A cysteine, set in a glycine-rich loop, sits at the center of this binding site on the probable chemoreceptor glutamine deamidase CheD from Sporolactobacillaceae. The binder is a helical minibinder of 77 residues. Every structure and outcome described here is computed, and none rests on a binding measurement.

Target sequence: MIHVGLSEIKCAESPETLKTMGLGSCVGVILFSEKERSAGMAHVMLPDSSLARSDHFPPGKFANTAVPEMVRLLTREHGLSPGSLRAKIAGGAEMFKSYRPLPMGSIGKRNVAAVKKQLEIFHIPIVAEETGADYGRTIEFFTETCSLMIRAIYKGERII

Starting binder: QSLFDELLDMTDDEIVKVARKYFSKEEIDEIYNVVKRNFGDGSDSDSDSESEDDDDRERIIENGYINGIAELLFLKQ

A model of the two together, with the target as the first chain:
């Protein structure tokens, strides 16, 4: 089992698993190949790096840097076919919605939208998704089965 | 806008430090309470994997807190 921290990108091959915890407004992005039983996971915190004043940040921090870097790692360093890549995503919650109204939308929705935009640019289909809502998530991707386990308080476990 | 723009350049450690500048003690305590309620602290769990569960609980709360601070800094704009 390989832990993926905030703003990190990690890759794994079968039978290793990739796990990230504490998905509130952040989005867990998994790119994987069923044929190769290999995957990458990113814990994306923010939607877009274009307004950042420096470029000294982990590539997993922003959706628009995380997805390209995952594609590069999986295709160039791990040898996966670009056409074989599929995505599963989870997170993007609005945990503070009932606490205070959000006048301009939520960062969680923006993160999900930014991740989806990047996946569309790379022509990577999203084959499963559990995003939004108002609860936190922990996720674990099993390279052996290409299954994503999702744990959330009061919701139990789901496999997608 | 400026608080959210500053967030774009902050490390995780910087986000934690800056929270005390922009939130009261009461607000910080409430952020932790929301995180604990929405992720669970694991203290009432019947889990048998004690050492990993303690590390997982700490990671969940820390990650949830950092995510919560980022969300609430967005709201202050």

That cysteine is target C26, and it meets N67 in the binder's helix 4. The same helix runs from target K19 and M21 at one end to L102 and R110 at the other. Binder helix 3 lies against target M95, F96 and G136, while helix 1 meets target L46, L51, R53, K61 and F62. Each mutant is built on the current lead, the best design so far, and compared with it.

## G68N

G68N, in helix 4, is predicted to diminish binding. The glycine only grazes target F96, and the asparagine mutant cannot be placed on the target with confidence. Glycine has no side chain, so a plausible reading is that the helix passes too close to the target here to accommodate an amide. The starting design remains the current lead.

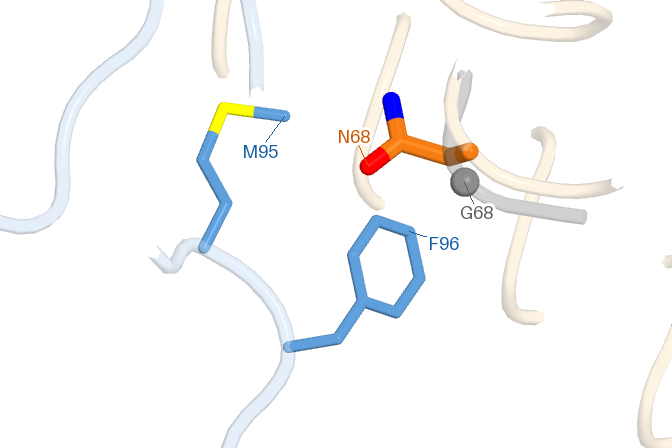
G68N near target M95 and F96, with the old side chain in gray, the new one in orange and target residues in blue. The close-ups each come from a single predicted structure, whose polar contacts are dashed; the description keeps to bonds found in a majority of the models.

## I31L/D56V

I31L/D56V scores below the current lead and is dropped. Binder I31, in helix 3, rests against target F96, while D56, in helix 4, forms a salt bridge with target K19 and touches M21. The mutant has no reliable bound model. Valine cannot keep the charge pair, and leucine changes the shape offered to the aromatic ring, so either mutation could be responsible.

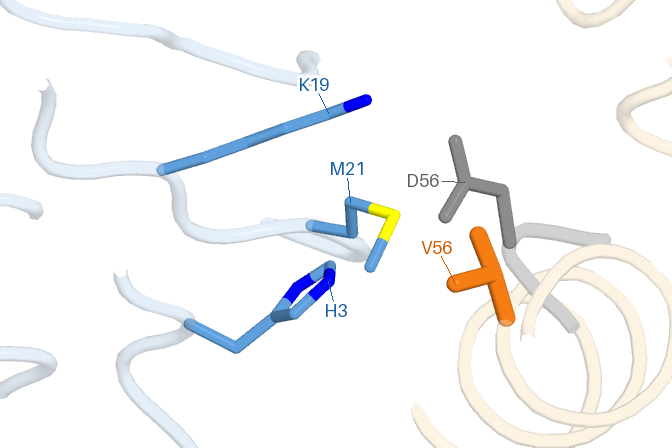
D56V near target H3, K19 and M21, with the mutant laid onto the earlier design's pose.

## R37I/N38I

R37I/N38I, in helix 3, is expected to be a weaker binder and is not kept. Binder R37 brushes target I153 and Y154. Its neighbor N38 lies against target M95 and shares a backbone-to-backbone hydrogen bond with G136. The mutant's position on the target is uncertain. Adjacent branched, nonpolar side chains may disturb this close approach of the backbones, though their effects cannot be separated.

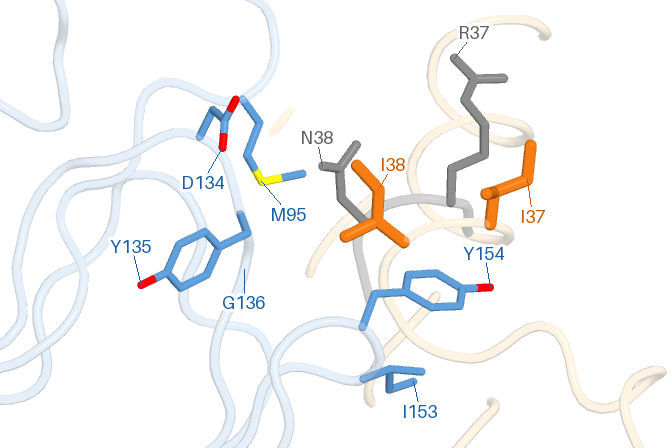
R37I/N38I among target M95, Y135, G136, I153 and Y154.

## F74Y/L75R

F74Y/L75R, near the end of helix 4, is predicted to boost binding. Binder F74 contacts target R110, whereas Y74 hydrogen-bonds to it and also lies against target L102, S106 and I107. Binder R75 keeps the leucine's contact with target L102 and adds a salt bridge with E94, packing against Y99, and hydrogen bonds to the backbone of Y99 and R100.

Both new side chains offer a polar tip on a body that can still pack, which may suit this mixed surface. The pair shares the credit and enters the current lead.

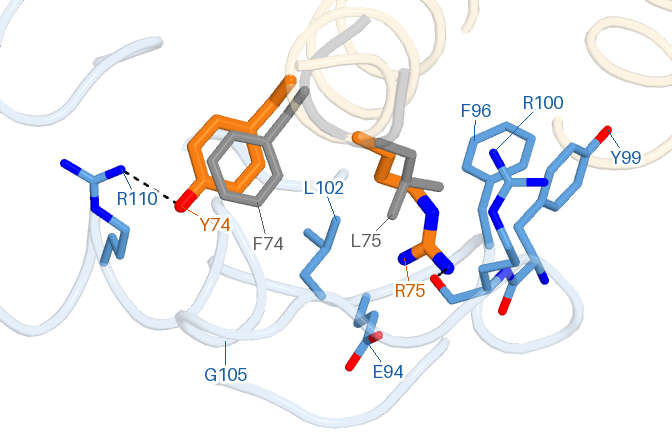
F74Y/L75R with target E94, Y99, R100, L102 and R110.

## E52Y/I60R

E52Y/I60R scores above the current lead, and both mutations are carried forward. Binder position 52, in a loop, has no lasting target contact with either side chain. Position 60, in helix 4, rests on target M21 before and after. Elsewhere, binder N38 gains contact with target G136, and binder N67 trades a hydrogen bond to the target G24 backbone for one to H43. The local contacts do not explain the gain, although the very acidic binder does become less negative.

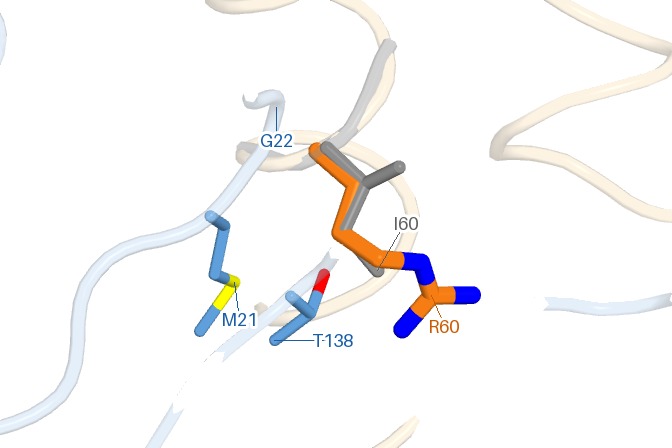
I60R beside target M21, G22 and T138.

## R60Q/R75Q

R60Q/R75Q is predicted to bind about as well as the current lead, which keeps its arginines. Binder Q60 still touches target M21. Binder Q75 gives up the salt bridge with target E94 and the contacts with Y99 and L102, but retains a hydrogen bond to the F96 backbone and engages S98 and R100. This suggests that long polar side chains can serve at these positions without a positive charge.

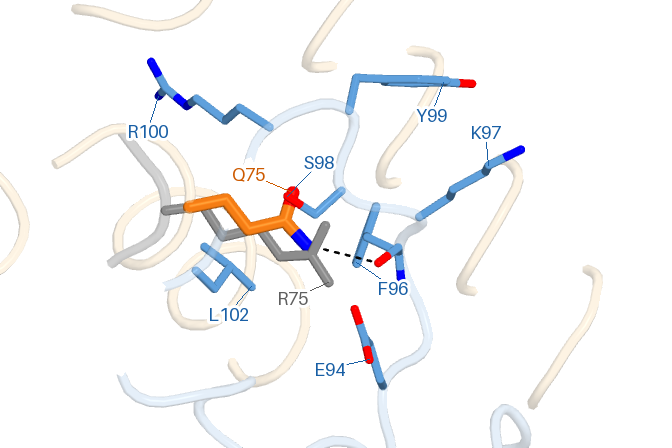
R75Q with target E94, F96, S98, Y99, R100 and L102.

## I15V/E71D

I15V/E71D is predicted to bind worse and is set aside. In helix 2, binder I15 makes glancing contact with target M45, which valine does not maintain. In helix 4, E71 lies against target S25 and I107, while aspartate contacts F96 and I107. Each mutation preserves the chemistry but removes a carbon, so reach may matter at one or both positions.

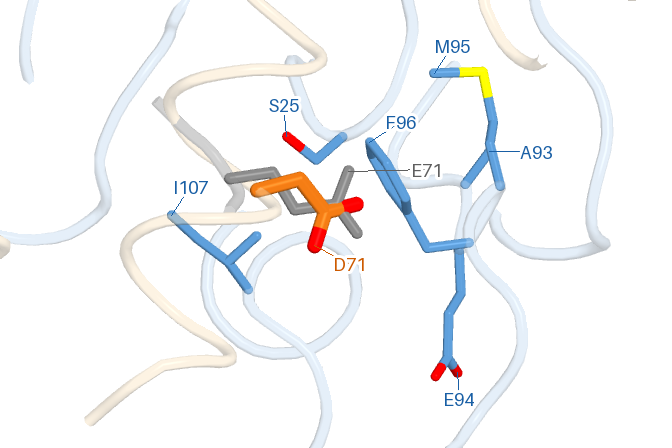
E71D among target S25, M95, F96 and I107.

## N67L/R75L

N67L/R75L scores far below the current lead and is discarded. Binder N67 sits against target C26 and hydrogen-bonds to H43 and the G22 backbone. Binder R75 pairs with target E94 and bonds to the backbone of F96 and Y99. No trustworthy complex emerges for the mutant. Leucine side chains can make none of these polar interactions, a likely cause of the loss, but the share of each mutation is unknown.

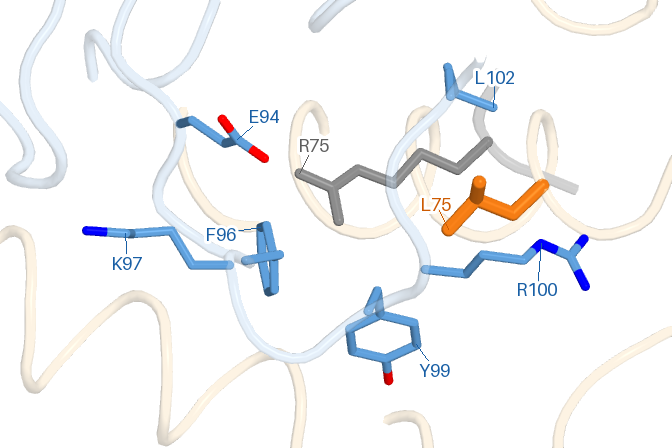
R75L near target E94, F96, Y99 and L102, with the mutant superimposed on the earlier design's pose.

## L8M

L8M, in helix 1, is expected to give a stronger binder and joins the current lead. Like leucine, methionine nestles against target L51, A52 and F62, with its backbone hydrogen-bonded to K61. Nearby, binder Q1 and E6 gain polar interactions with target R53, while binder L7 loses contact with target L46. Since position 8 keeps the same partners, the longer, more flexible side chain may simply let the helix settle more favorably.

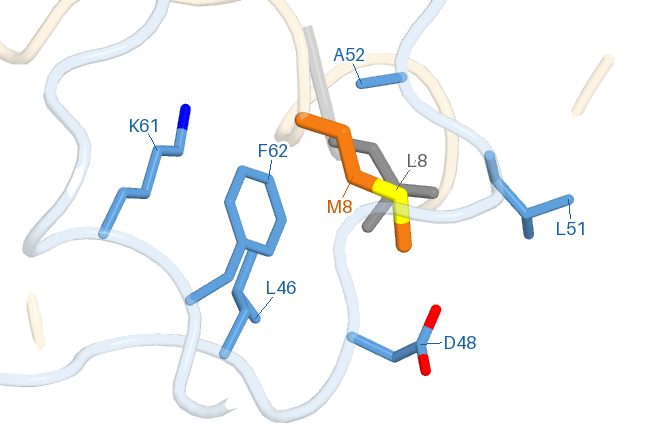
L8M with target L46, L51, A52, K61 and F62.

## L7T

L7T is predicted to diminish binding sharply, so the leucine stays. The backbone of binder L7 hydrogen-bonds to target K61, whereas T7 hardly reaches that residue. Binder Q1 and E6 also lose their links to target R53. Threonine branches close to the backbone and favors helices less than leucine does, so it may unsettle helix 1. A side chain can matter even when the contact is made by the backbone.

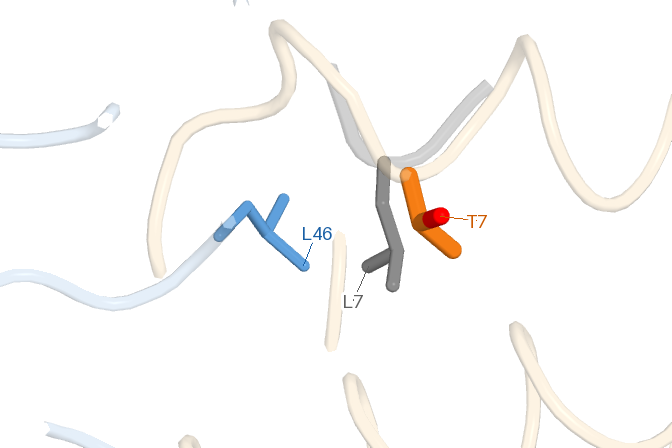
L7T beside target L46.

## R75L

R75L on its own is predicted to bind much worse and is rejected. In the model of the current lead, binder R75 only skims target F96 and L102, without its earlier salt bridge, and leucine just brushes target G105. Such faint contacts do not account for so large a loss. Together with the tolerated glutamine, however, the result suggests that this position prefers a polar side chain.

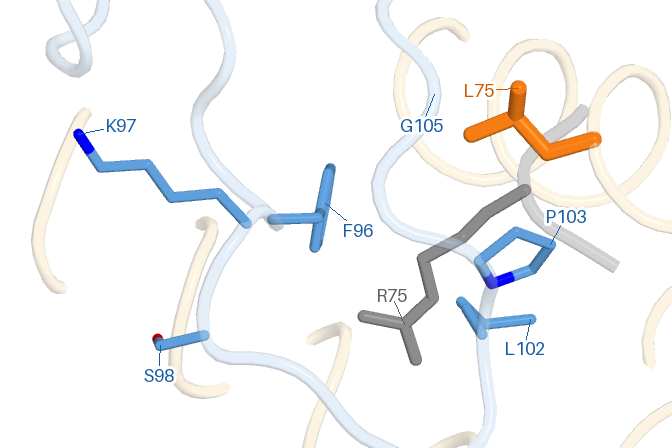
R75L near target F96, L102 and G105.

## R60P

R60P scores far below the current lead, which is retained. Proline touches target M21 just as arginine does, so the cause probably lies in the binder's own structure. Proline lacks the backbone NH needed for helical hydrogen bonding and may distort helix 4. Isoleucine, arginine and glutamine, the earlier residues here, all have that NH.

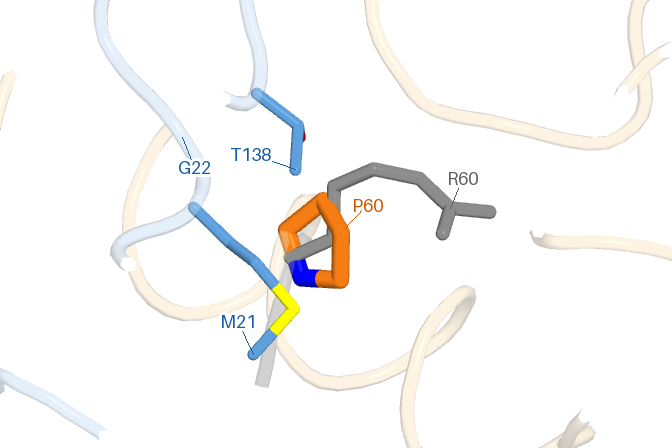
R60P beside target M21, G22 and T138.

## Q1L/F4A

Q1L/F4A is expected to be a much weaker binder and goes no further. At the binder's N-terminus, Q1 hydrogen-bonds to target R53, while leucine merely leans on it. In helix 1, F4 spans target L46 and I107, and alanine holds on to neither. Removing a ring that bridges separate target loops could be costly, but the lost hydrogen bond may contribute too.

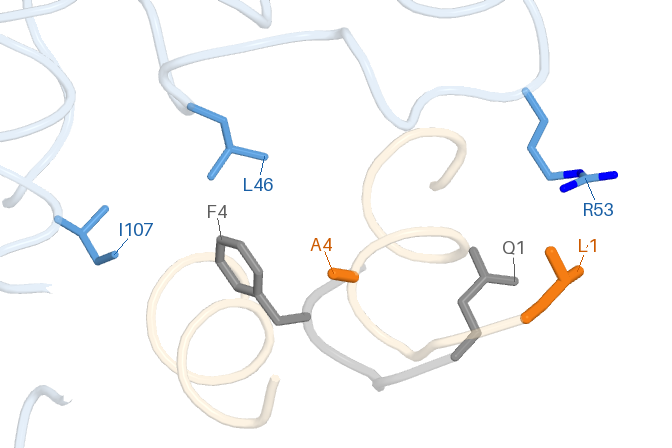
Q1L/F4A with target L46, R53 and I107.

## M8Y/L72F

M8Y/L72F is predicted to bind better and becomes the current lead. Binder Y8 keeps the methionine's contacts with target L51, A52 and F62 and the backbone bond to K61, and it also reaches target L46. In helix 4, F72 rests against target F96, which the leucine only grazes. Larger aromatic side chains appear to cover these hydrophobic patches more fully, although either mutation might supply most of the gain.

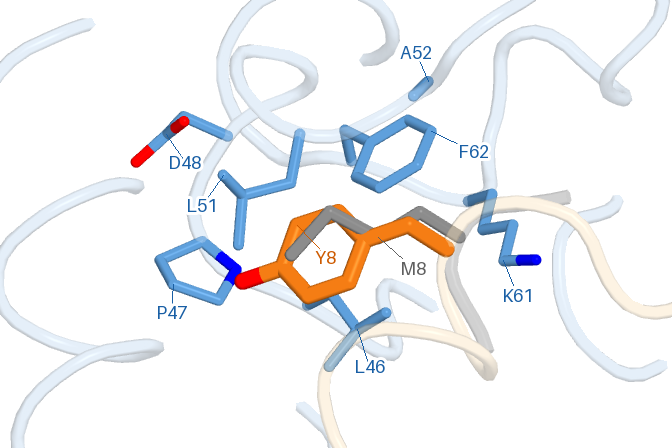
M8Y among target L46, L51, A52, K61 and F62.

## Y22N

Y22N, in helix 2, scores about level with the current lead and is not adopted. Neither side chain has a persistent contact with the target. Some interactions shift elsewhere, including loss of the salt bridge between binder E6 and target R53, with no clear net effect. That is consistent with a tolerant position away from the interface.

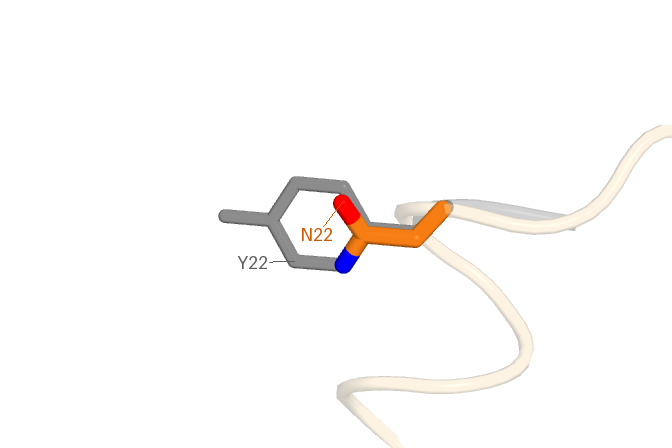
Y22N, with no target residue close enough to be drawn.

## N67V

N67V is predicted to diminish binding greatly, and the asparagine is kept. Valine still meets target C26 and also contacts L6 and G24, but it cannot form the asparagine's hydrogen bonds to target H43 and the G22 backbone. Covering polar groups without giving them a partner is generally unfavorable, and the extra packing does not seem to compensate. Unlike N67L/R75L, this mutant isolates the importance of position 67.

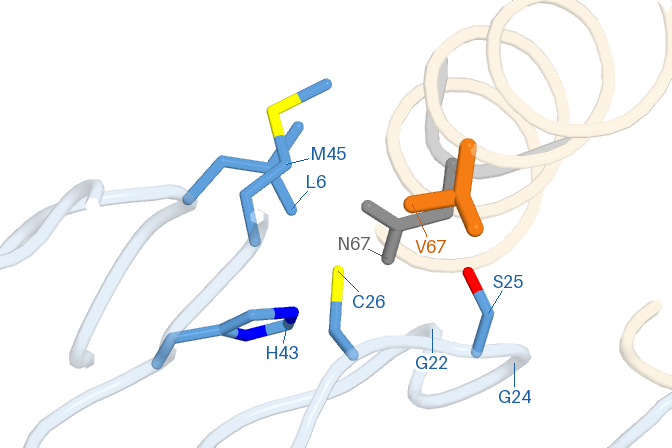
N67V with target L6, G22, G24, C26 and H43.

## T11D

T11D leaves predicted binding essentially unchanged, and the current lead stands. Binder position 11 lies in the loop between helices 1 and 2, where neither threonine nor aspartate engages the target consistently. The added charge presumably has little to attract or repel.

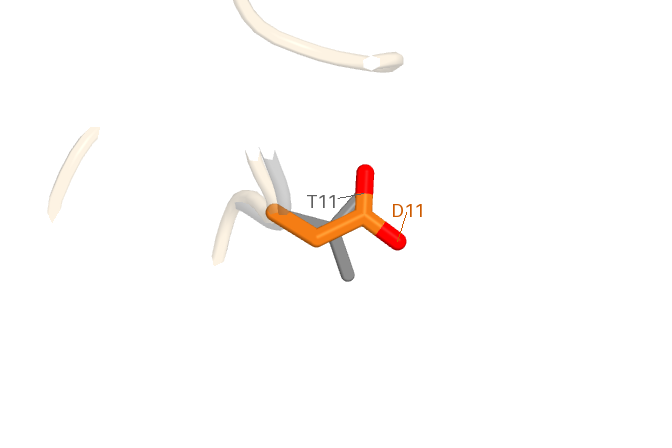
T11D, with no target residue near enough to show.

## M10L/G68N

M10L/G68N is expected to be a far weaker binder and is dropped. The backbone of binder M10, in the loop after helix 1, hydrogen-bonds to target K61, and binder G68 lightly touches target M95 and F96. The mutant has no dependable placement on the target. G68N is already unfavorable in the starting design, so crowding there is again a reasonable guess, while the effect of M10L remains unknown.

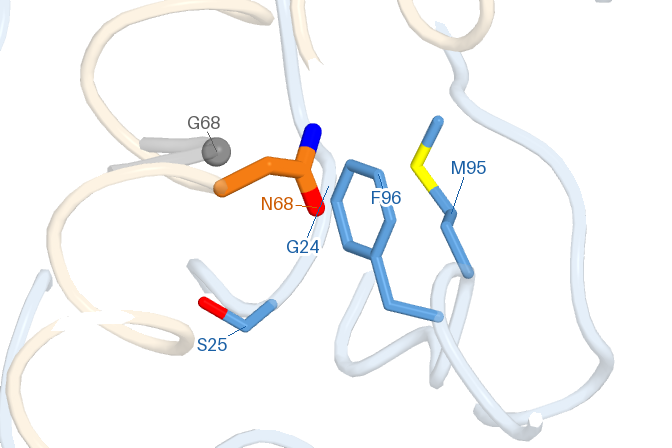
G68N near target G24, S25, M95 and F96.

## I15V/Y74L

I15V/Y74L is predicted to bind much worse and is not carried forward. Binder Y74 lies against target L102, S106, I107 and R110 and hydrogen-bonds to the G105 backbone, whereas leucine retains only the I107 contact. Binder V15 again loses the light touch on target M45. The lost tyrosine contacts offer a ready explanation, but I15V appears only in losing mutants and cannot be cleared.

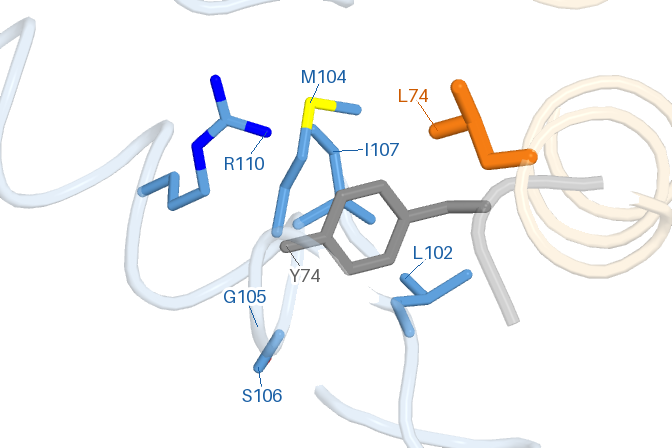
Y74L among target L102, G105, S106, I107 and R110.

## The final design and its interface

The best design overall is the lead established by M8Y/L72F. Relative to the start it carries L8Y/E52Y/I60R/L72F/F74Y/L75R, and it is predicted to bind far better, with a confidently modelled interface.

Final binder: QSLFDELYDMTDDEIVKVARKYFSKEEIDEIYNVVKRNFGDGSDSDSDSESYDDDDRERRIENGYINGIAEFLYRKQ

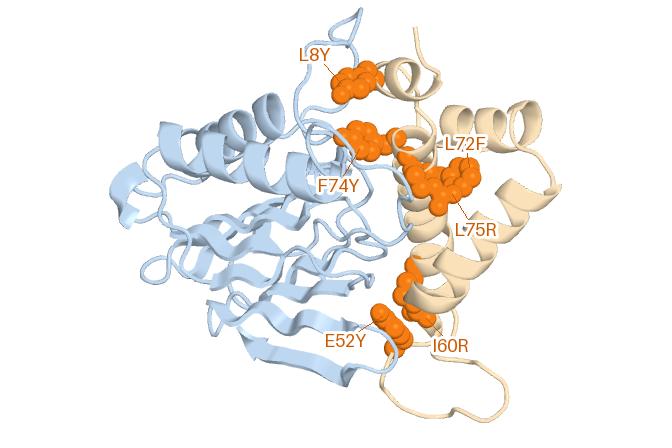
The final complex, with the target in pale blue, the binder in pale orange and side chains that differ from the start as orange spheres.

The predictions favor a binder that answers the center of this site with hydrogen bonds and its flanks with aromatic rings. Binder position 67 is best served by asparagine, bonding to target H43 and the G22 backbone beside C26, and position 68 by glycine. Around target M95 and F96, the favored design places I31, V34, N38, F39, E71 and F72. Tyrosine suits binder position 74, where it both packs and hydrogen-bonds, and position 75 favors a long polar residue such as arginine or glutamine. At the other end of helix 4, binder D56 pairs with target K19, and position 60 accepts arginine or glutamine against target M21.

In helix 1, the models favor keeping F4 and L7, with a large side chain at position 8 against target L46, L51 and F62. The binder backbone there bonds to target K61, and acidic side chains face target R53. Binder positions 11 and 22 appear more open to change.

The predictions argue most clearly against nonpolar replacements at binder positions 67 and 75, asparagine at 68, threonine at 7 and proline at 60. Smaller side chains at 4, 15, 71 and 74 are also disfavored, though that evidence comes only from paired mutations.